Interviewer: This site mixes greasy side chains with charged ones, so a binder has to cover nonpolar surface without stranding a charge away from water. The target is a DUF2577 domain-containing protein: MPNPVEVVKRAAVEAVEAGKPVNILFGTVLSASPLKIQVDQKSIYTSKMLILTRNVTDFEVDMTVNHSTEDKGGGSGAAAYEAHKHAYVGKKTFKVHNALKAGEKVLLIRVQQGKKFVVIDRVKGA

The starting design is a 66-residue minibinder, two helices joined by a loop: GEELREMIEIIREMAREAKKLLRALEESKKFSPEERQEVKDILDRGLEDLQKQVARLAEEEAAAAQ

How should we judge replacements in it?

Designer: Each step is compared with the parent, the best design up to that point. Nothing is measured in the lab; all structures and binding outcomes are computational predictions.

Interviewer: Take I10L, in the binder's first helix. What does the isoleucine touch, and can leucine stand in?

Designer: I10 rests against target I51, V111 and Q112. The variant ranks worse, and its placement on the target is uncertain. Since leucine is the same size and similarly greasy, the position of the branch probably matters.

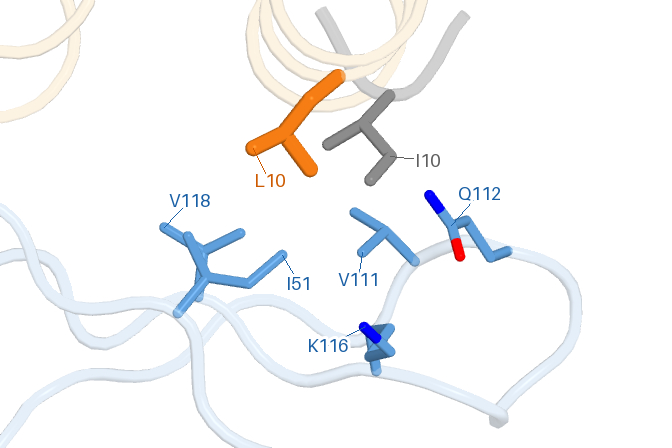
I10L near target I51, V111 and Q112, with the old side chain gray, the new one orange and target residues blue. Throughout, dashed lines are the polar contacts of just the one model drawn; a bond that most other predictions lack is treated as absent in the text.

Interviewer: What about I10T/E17V?

Designer: This also alters E17, further along that helix, which hydrogen-bonds to the side chain and backbone of target N23 and touches I109. The pair is predicted to weaken binding. No reliable arrangement emerges. Threonine offers less nonpolar surface and valine's side chain cannot hydrogen-bond, so either could be responsible.

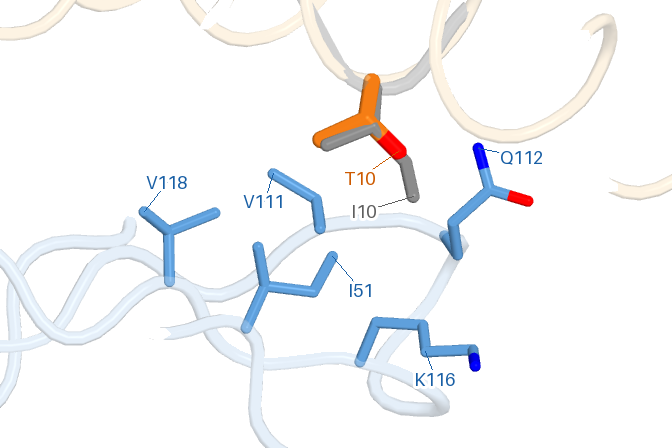
I10T near target I51, V111 and Q112, with the variant laid onto the parent's pose.

Interviewer: On the second helix, D49 lies against target T53. What does D49S do?

Designer: It ranks about level, so the parent stays. Serine still touches T53, and among other shifts, binder R45 gains a salt bridge to target D121. In this parent, the charge at position 49 seems dispensable.

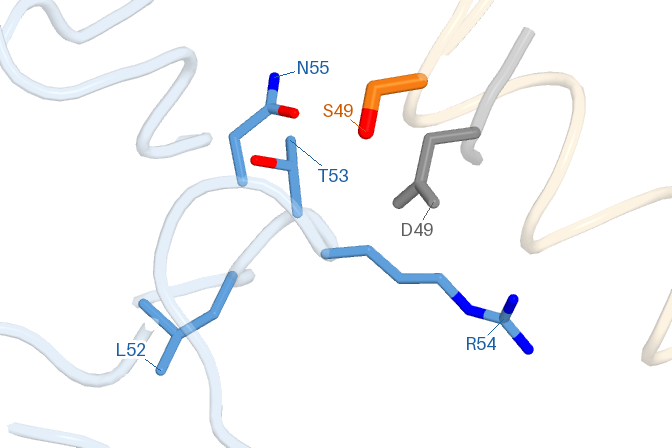
D49S beside target T53, R54 and N55.

Interviewer: And A24F, in the first helix?

Designer: The alanine only grazes target A15 and K20. Phenylalanine ranks better and is carried forward. Its ring lies across target E14, A15, A18 and K20, although binder E27 loses its salt bridge to that lysine. Even charged residues have nonpolar stems, and covering these along with the alanines probably outweighs an exposed ion pair.

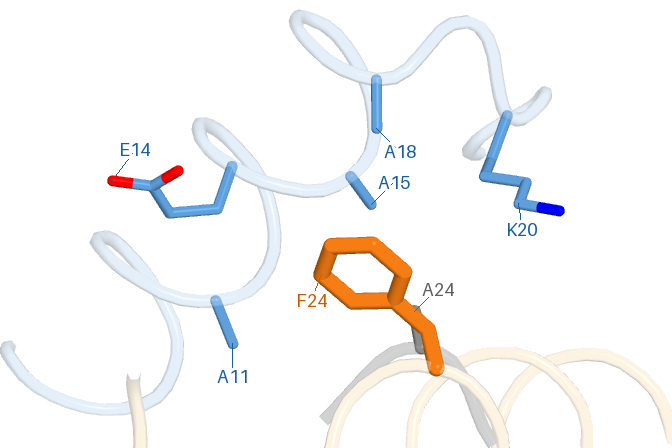
A24F with target E14, A15, A18 and K20.

Interviewer: In the binder's loop, F31 sits against target R10, A11 and E14. How does F31L fare?

Designer: It ranks far worse, and the model cannot settle on a bound position. Leucine keeps the hydrophobic character but lacks the broad, flat ring, which may be what fits this stretch of target helix.

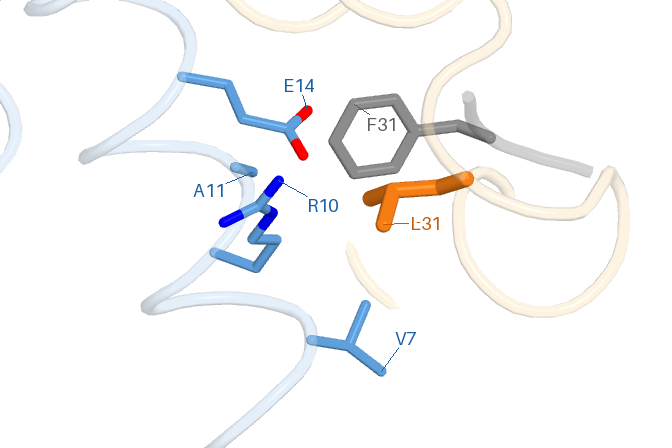
F31L beside target R10, A11 and E14.

Interviewer: Does F31I, branched differently, behave differently against those same residues?

Designer: It too is predicted to weaken binding greatly. With no trustworthy complex there are no new contacts to read, but rearranging an aliphatic side chain apparently cannot make up for the ring.

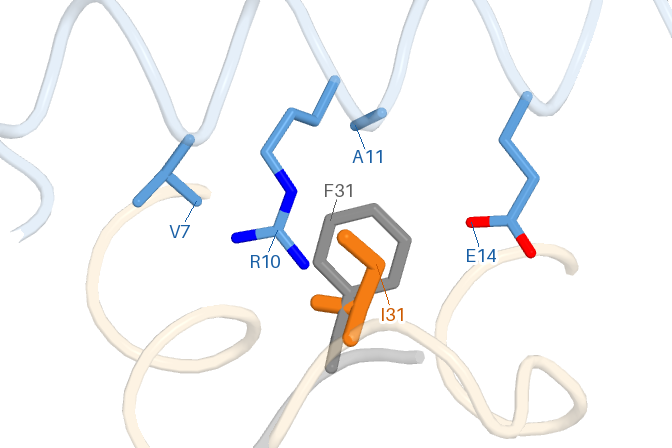
F31I beside target R10, A11 and E14.

Interviewer: And F31Y at that spot?

Designer: The ranking hardly moves, and the parent keeps F31. Tyrosine touches target A11 and hydrogen-bonds to target E14, while binder K30 loses its salt bridge to that glutamate. Taken together, these variants suggest that the aromatic ring is the important feature, with a hydroxyl merely tolerated.

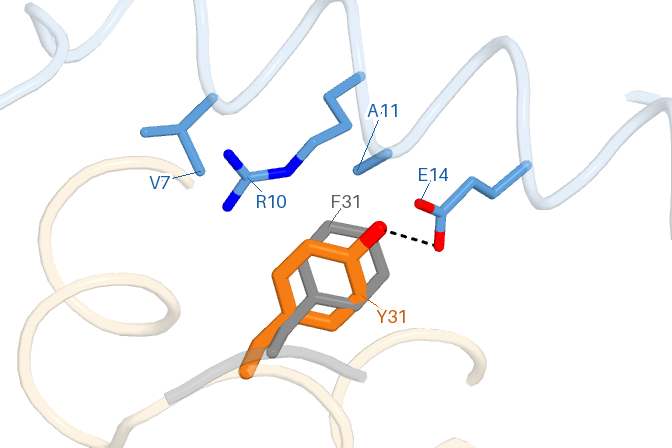
F31Y beside target R10, A11 and E14.

Interviewer: What is at stake in K30S/Q53E?

Designer: K30, in the loop, has that salt bridge and a backbone hydrogen bond to target R10. Q53, in the second helix, hydrogen-bonds to the backbone of target L52. Together the replacements rank worse. Serine retains only the backbone bond, and E53 finds no lasting partner, perhaps because glutamate cannot donate a hydrogen bond as glutamine does. Either loss could account for the result.

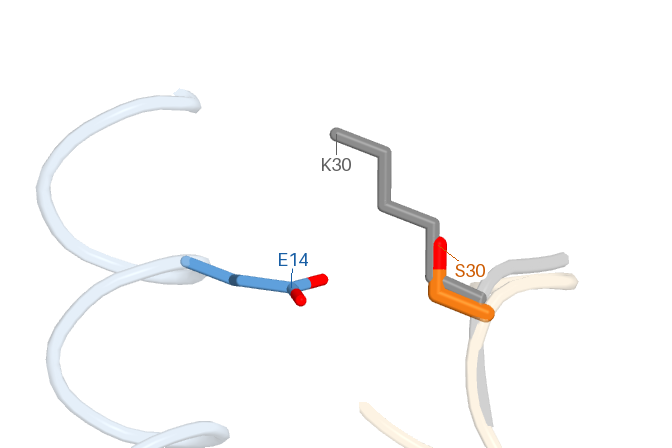
K30S next to target E14.

Interviewer: K52, in the binder's second helix, has no stable contact with the target. Does K52W matter?

Designer: It is predicted to strengthen binding, and it joins the parent. Tryptophan lies against target R54, binder D49 gains a salt bridge to that arginine, and the positive charge of binder R56 no longer sits close to it. An electron-rich indole is a natural partner for arginine and may hold it where the aspartate can reach.

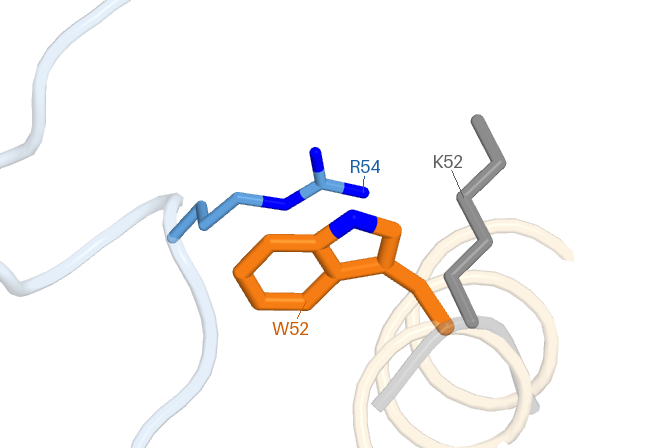
K52W next to target R54.

Interviewer: With that parent, what happens with D49T?

Designer: D49 now touches target T53 and R54, with both a salt bridge to the arginine and a hydrogen bond to its backbone. Threonine ranks worse. It keeps the packing but loses both polar links. Serine's earlier neutrality comes from a parent without that bridge, so the value of this charge probably depends on its neighbours, though threonine's branching may also strain the helix.

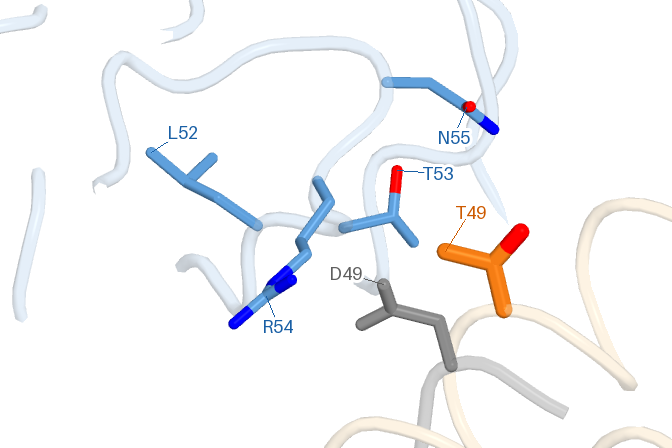
D49T beside target T53 and R54.

Interviewer: Back in the first helix, M14 contacts target I109 and V118. What comes of M14A?

Designer: Alanine ranks better and is kept. It still touches both residues, and binder E17 now packs against target I109, while other contacts come and go. The helix may sit more comfortably against the target's strands with less bulk between them.

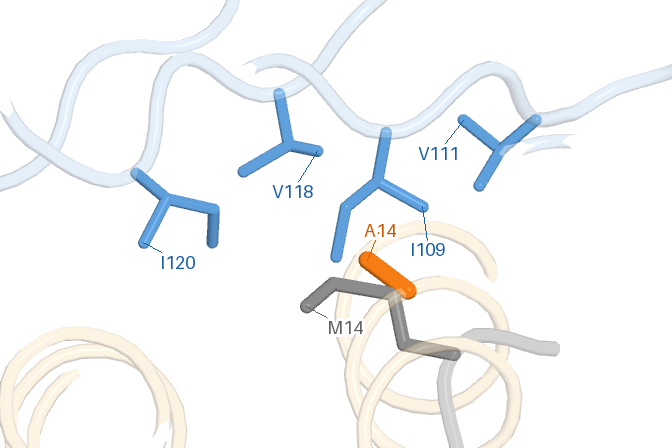
M14A facing target I109, V111, V118 and I120.

Interviewer: How about E9Q, on the same helix?

Designer: E9 makes no persistent contact, and predicted binding is essentially unchanged, so the parent stands. Glutamine does not engage the target either, as expected of a position that probably faces solvent.

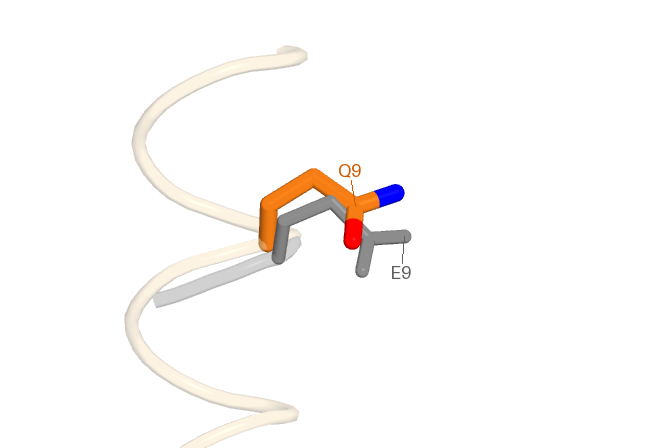
E9Q, with no target residue near enough to draw.

Interviewer: W52R exchanges the ring on target R54 for an arginine. What follows?

Designer: A far worse ranking. The new side chain has no steady partner, binder D49 loses its salt bridge, and binder R56 is again near target R54. Losing the ring while adding positive charge beside a positive residue is the likely cost.

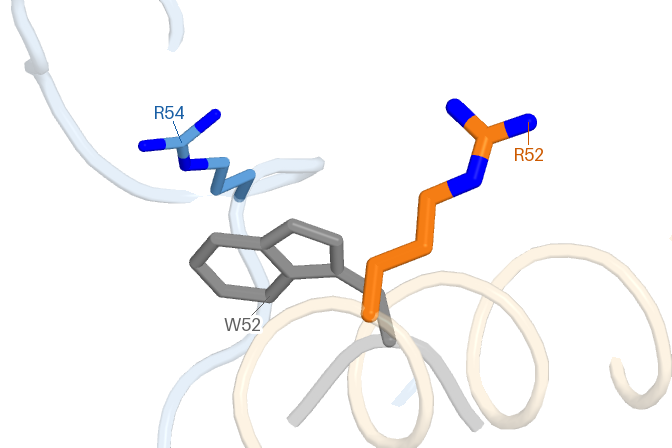
W52R next to target R54.

Interviewer: Then what about the opposite charge facing that arginine, W52D?

Designer: That is also predicted to weaken binding sharply. Aspartate forms no lasting contact, perhaps being too short. Lysine, arginine and aspartate all fail to engage from here, which suggests that tryptophan's broad surface counts for more than charge of either sign.

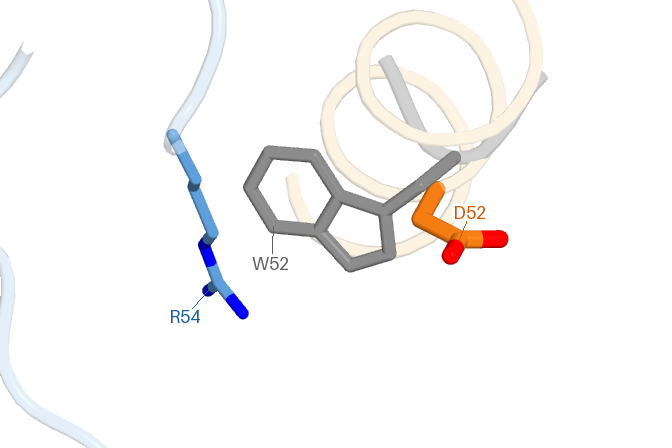
W52D next to target R54.

Interviewer: What does E35F change?

Designer: E35, early in the second helix, touches target P2 and V7 and forms a salt bridge with R10. The variant ranks far worse. Phenylalanine reaches target V7 and A11, but the bridge and the proline contact are gone, along with some packing by the first helix. Added nonpolar surface apparently cannot repay the loss of a well-placed charge.

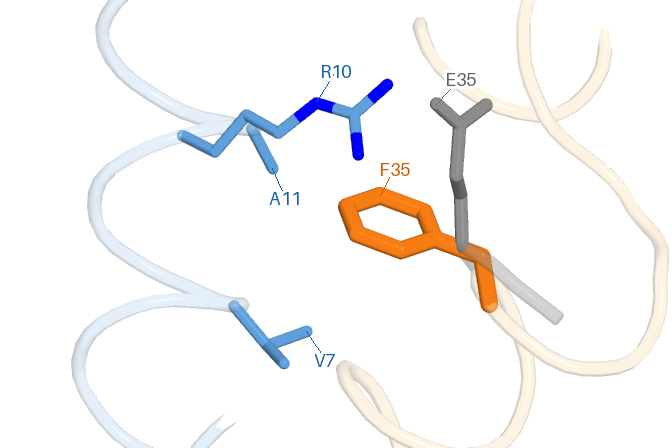
E35F near target V7, R10 and A11, with the old binder laid onto the new pose.

Interviewer: Binder A14 touches target I109 and V118. How does A14L compare?

Designer: It is predicted to weaken binding substantially. Leucine contacts target I109 and I120 instead, and packing shifts as far away as binder F24. With alanine ahead of both methionine and leucine, the likeliest reading is that space is tight and extra bulk displaces the helix.

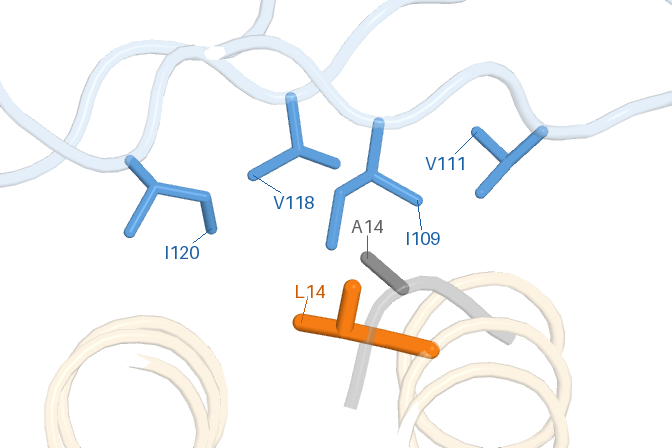
A14L facing target I109, V118 and I120.

Interviewer: And G46E, midway along the second helix?

Designer: The glycine just brushes target N55 and I120. Glutamate ranks far worse. It hydrogen-bonds to N55 and presses against I120 and D121, but that puts its negative charge beside the target's aspartate. Repulsion and crowding probably outweigh the added contacts.

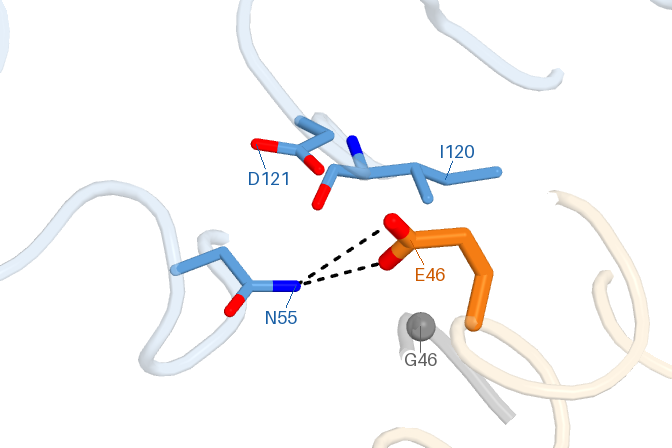
G46E among target N55, I120 and D121.

Interviewer: E13D shortens a side chain in the first helix by one carbon. What is the effect?

Designer: E13 touches target V111 and hydrogen-bonds to both the backbone and side chain of Q112. The replacement ranks far worse. Aspartate keeps all those interactions, so the local contacts do not explain the drop. Packing shifts elsewhere, and the shorter reach may pull the binder out of position. Aspartate is also a poorer helix former.

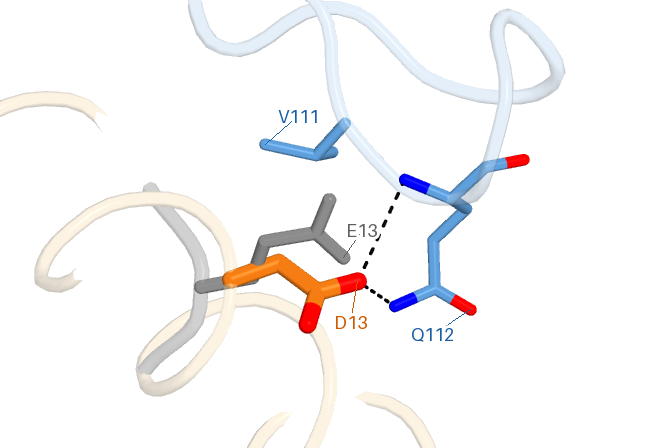
E13D beside target V111 and Q112.

Interviewer: What about the step I11A/E38M?

Designer: I11, in the first helix, has no regular contact with the target, while E38, in the second, touches target P2. The pair ranks better and is retained. Methionine spans target P2 and P4, and the new alanine stays out of the interface. A flexible nonpolar chain plausibly suits those proline rings, but position 11 could affect the binder's own packing, so neither replacement can take sole credit.

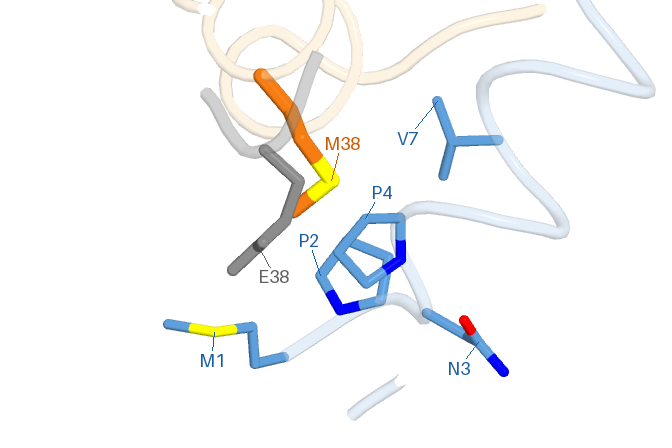
E38M near target P2, N3 and P4.

Interviewer: Which design comes out best overall?

Designer: The one carrying I11A/M14A/A24F/E38M/K52W. It ranks far better than the start, and its interface is predicted with confidence. Its sequence is: GEELREMIEIAREAAREAKKLLRFLEESKKFSPEERQMVKDILDRGLEDLQWQVARLAEEEAAAAQ

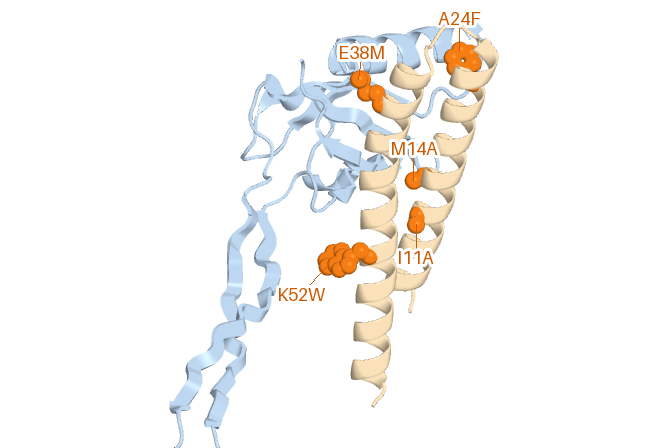
The whole final complex, with the target pale blue, the binder pale orange and side chains that differ from the start as orange spheres.

Interviewer: So what does this target want from a binder?

Designer: Against the target's strands, the predictions favor a closely fitted first helix, with isoleucine at 10, a full-length glutamate at 13 reaching target Q112, and a small alanine at 14. Binder E17 hydrogen-bonds to target N23, though its contribution is never isolated.

They also favor aromatic rings: phenylalanine at 24 and phenylalanine or tyrosine at 31 along the target's helix, and tryptophan at 52 on target R54. Acidic side chains at 35 and 49 pair with target R10 and R54 respectively. Support for binder K30, Q53, A11 and M38 comes only from paired replacements.

They argue against leucine at 10, bulk at 14, a shortened acid at 13, aliphatic substitutes at 31, a charged residue at 52, and glutamate at 46 beside target D121. Larger side chains are favored where there seems to be open surface to cover, and disfavored where they appear to crowd a close approach or, as at 35, displace an acid paired with a target arginine.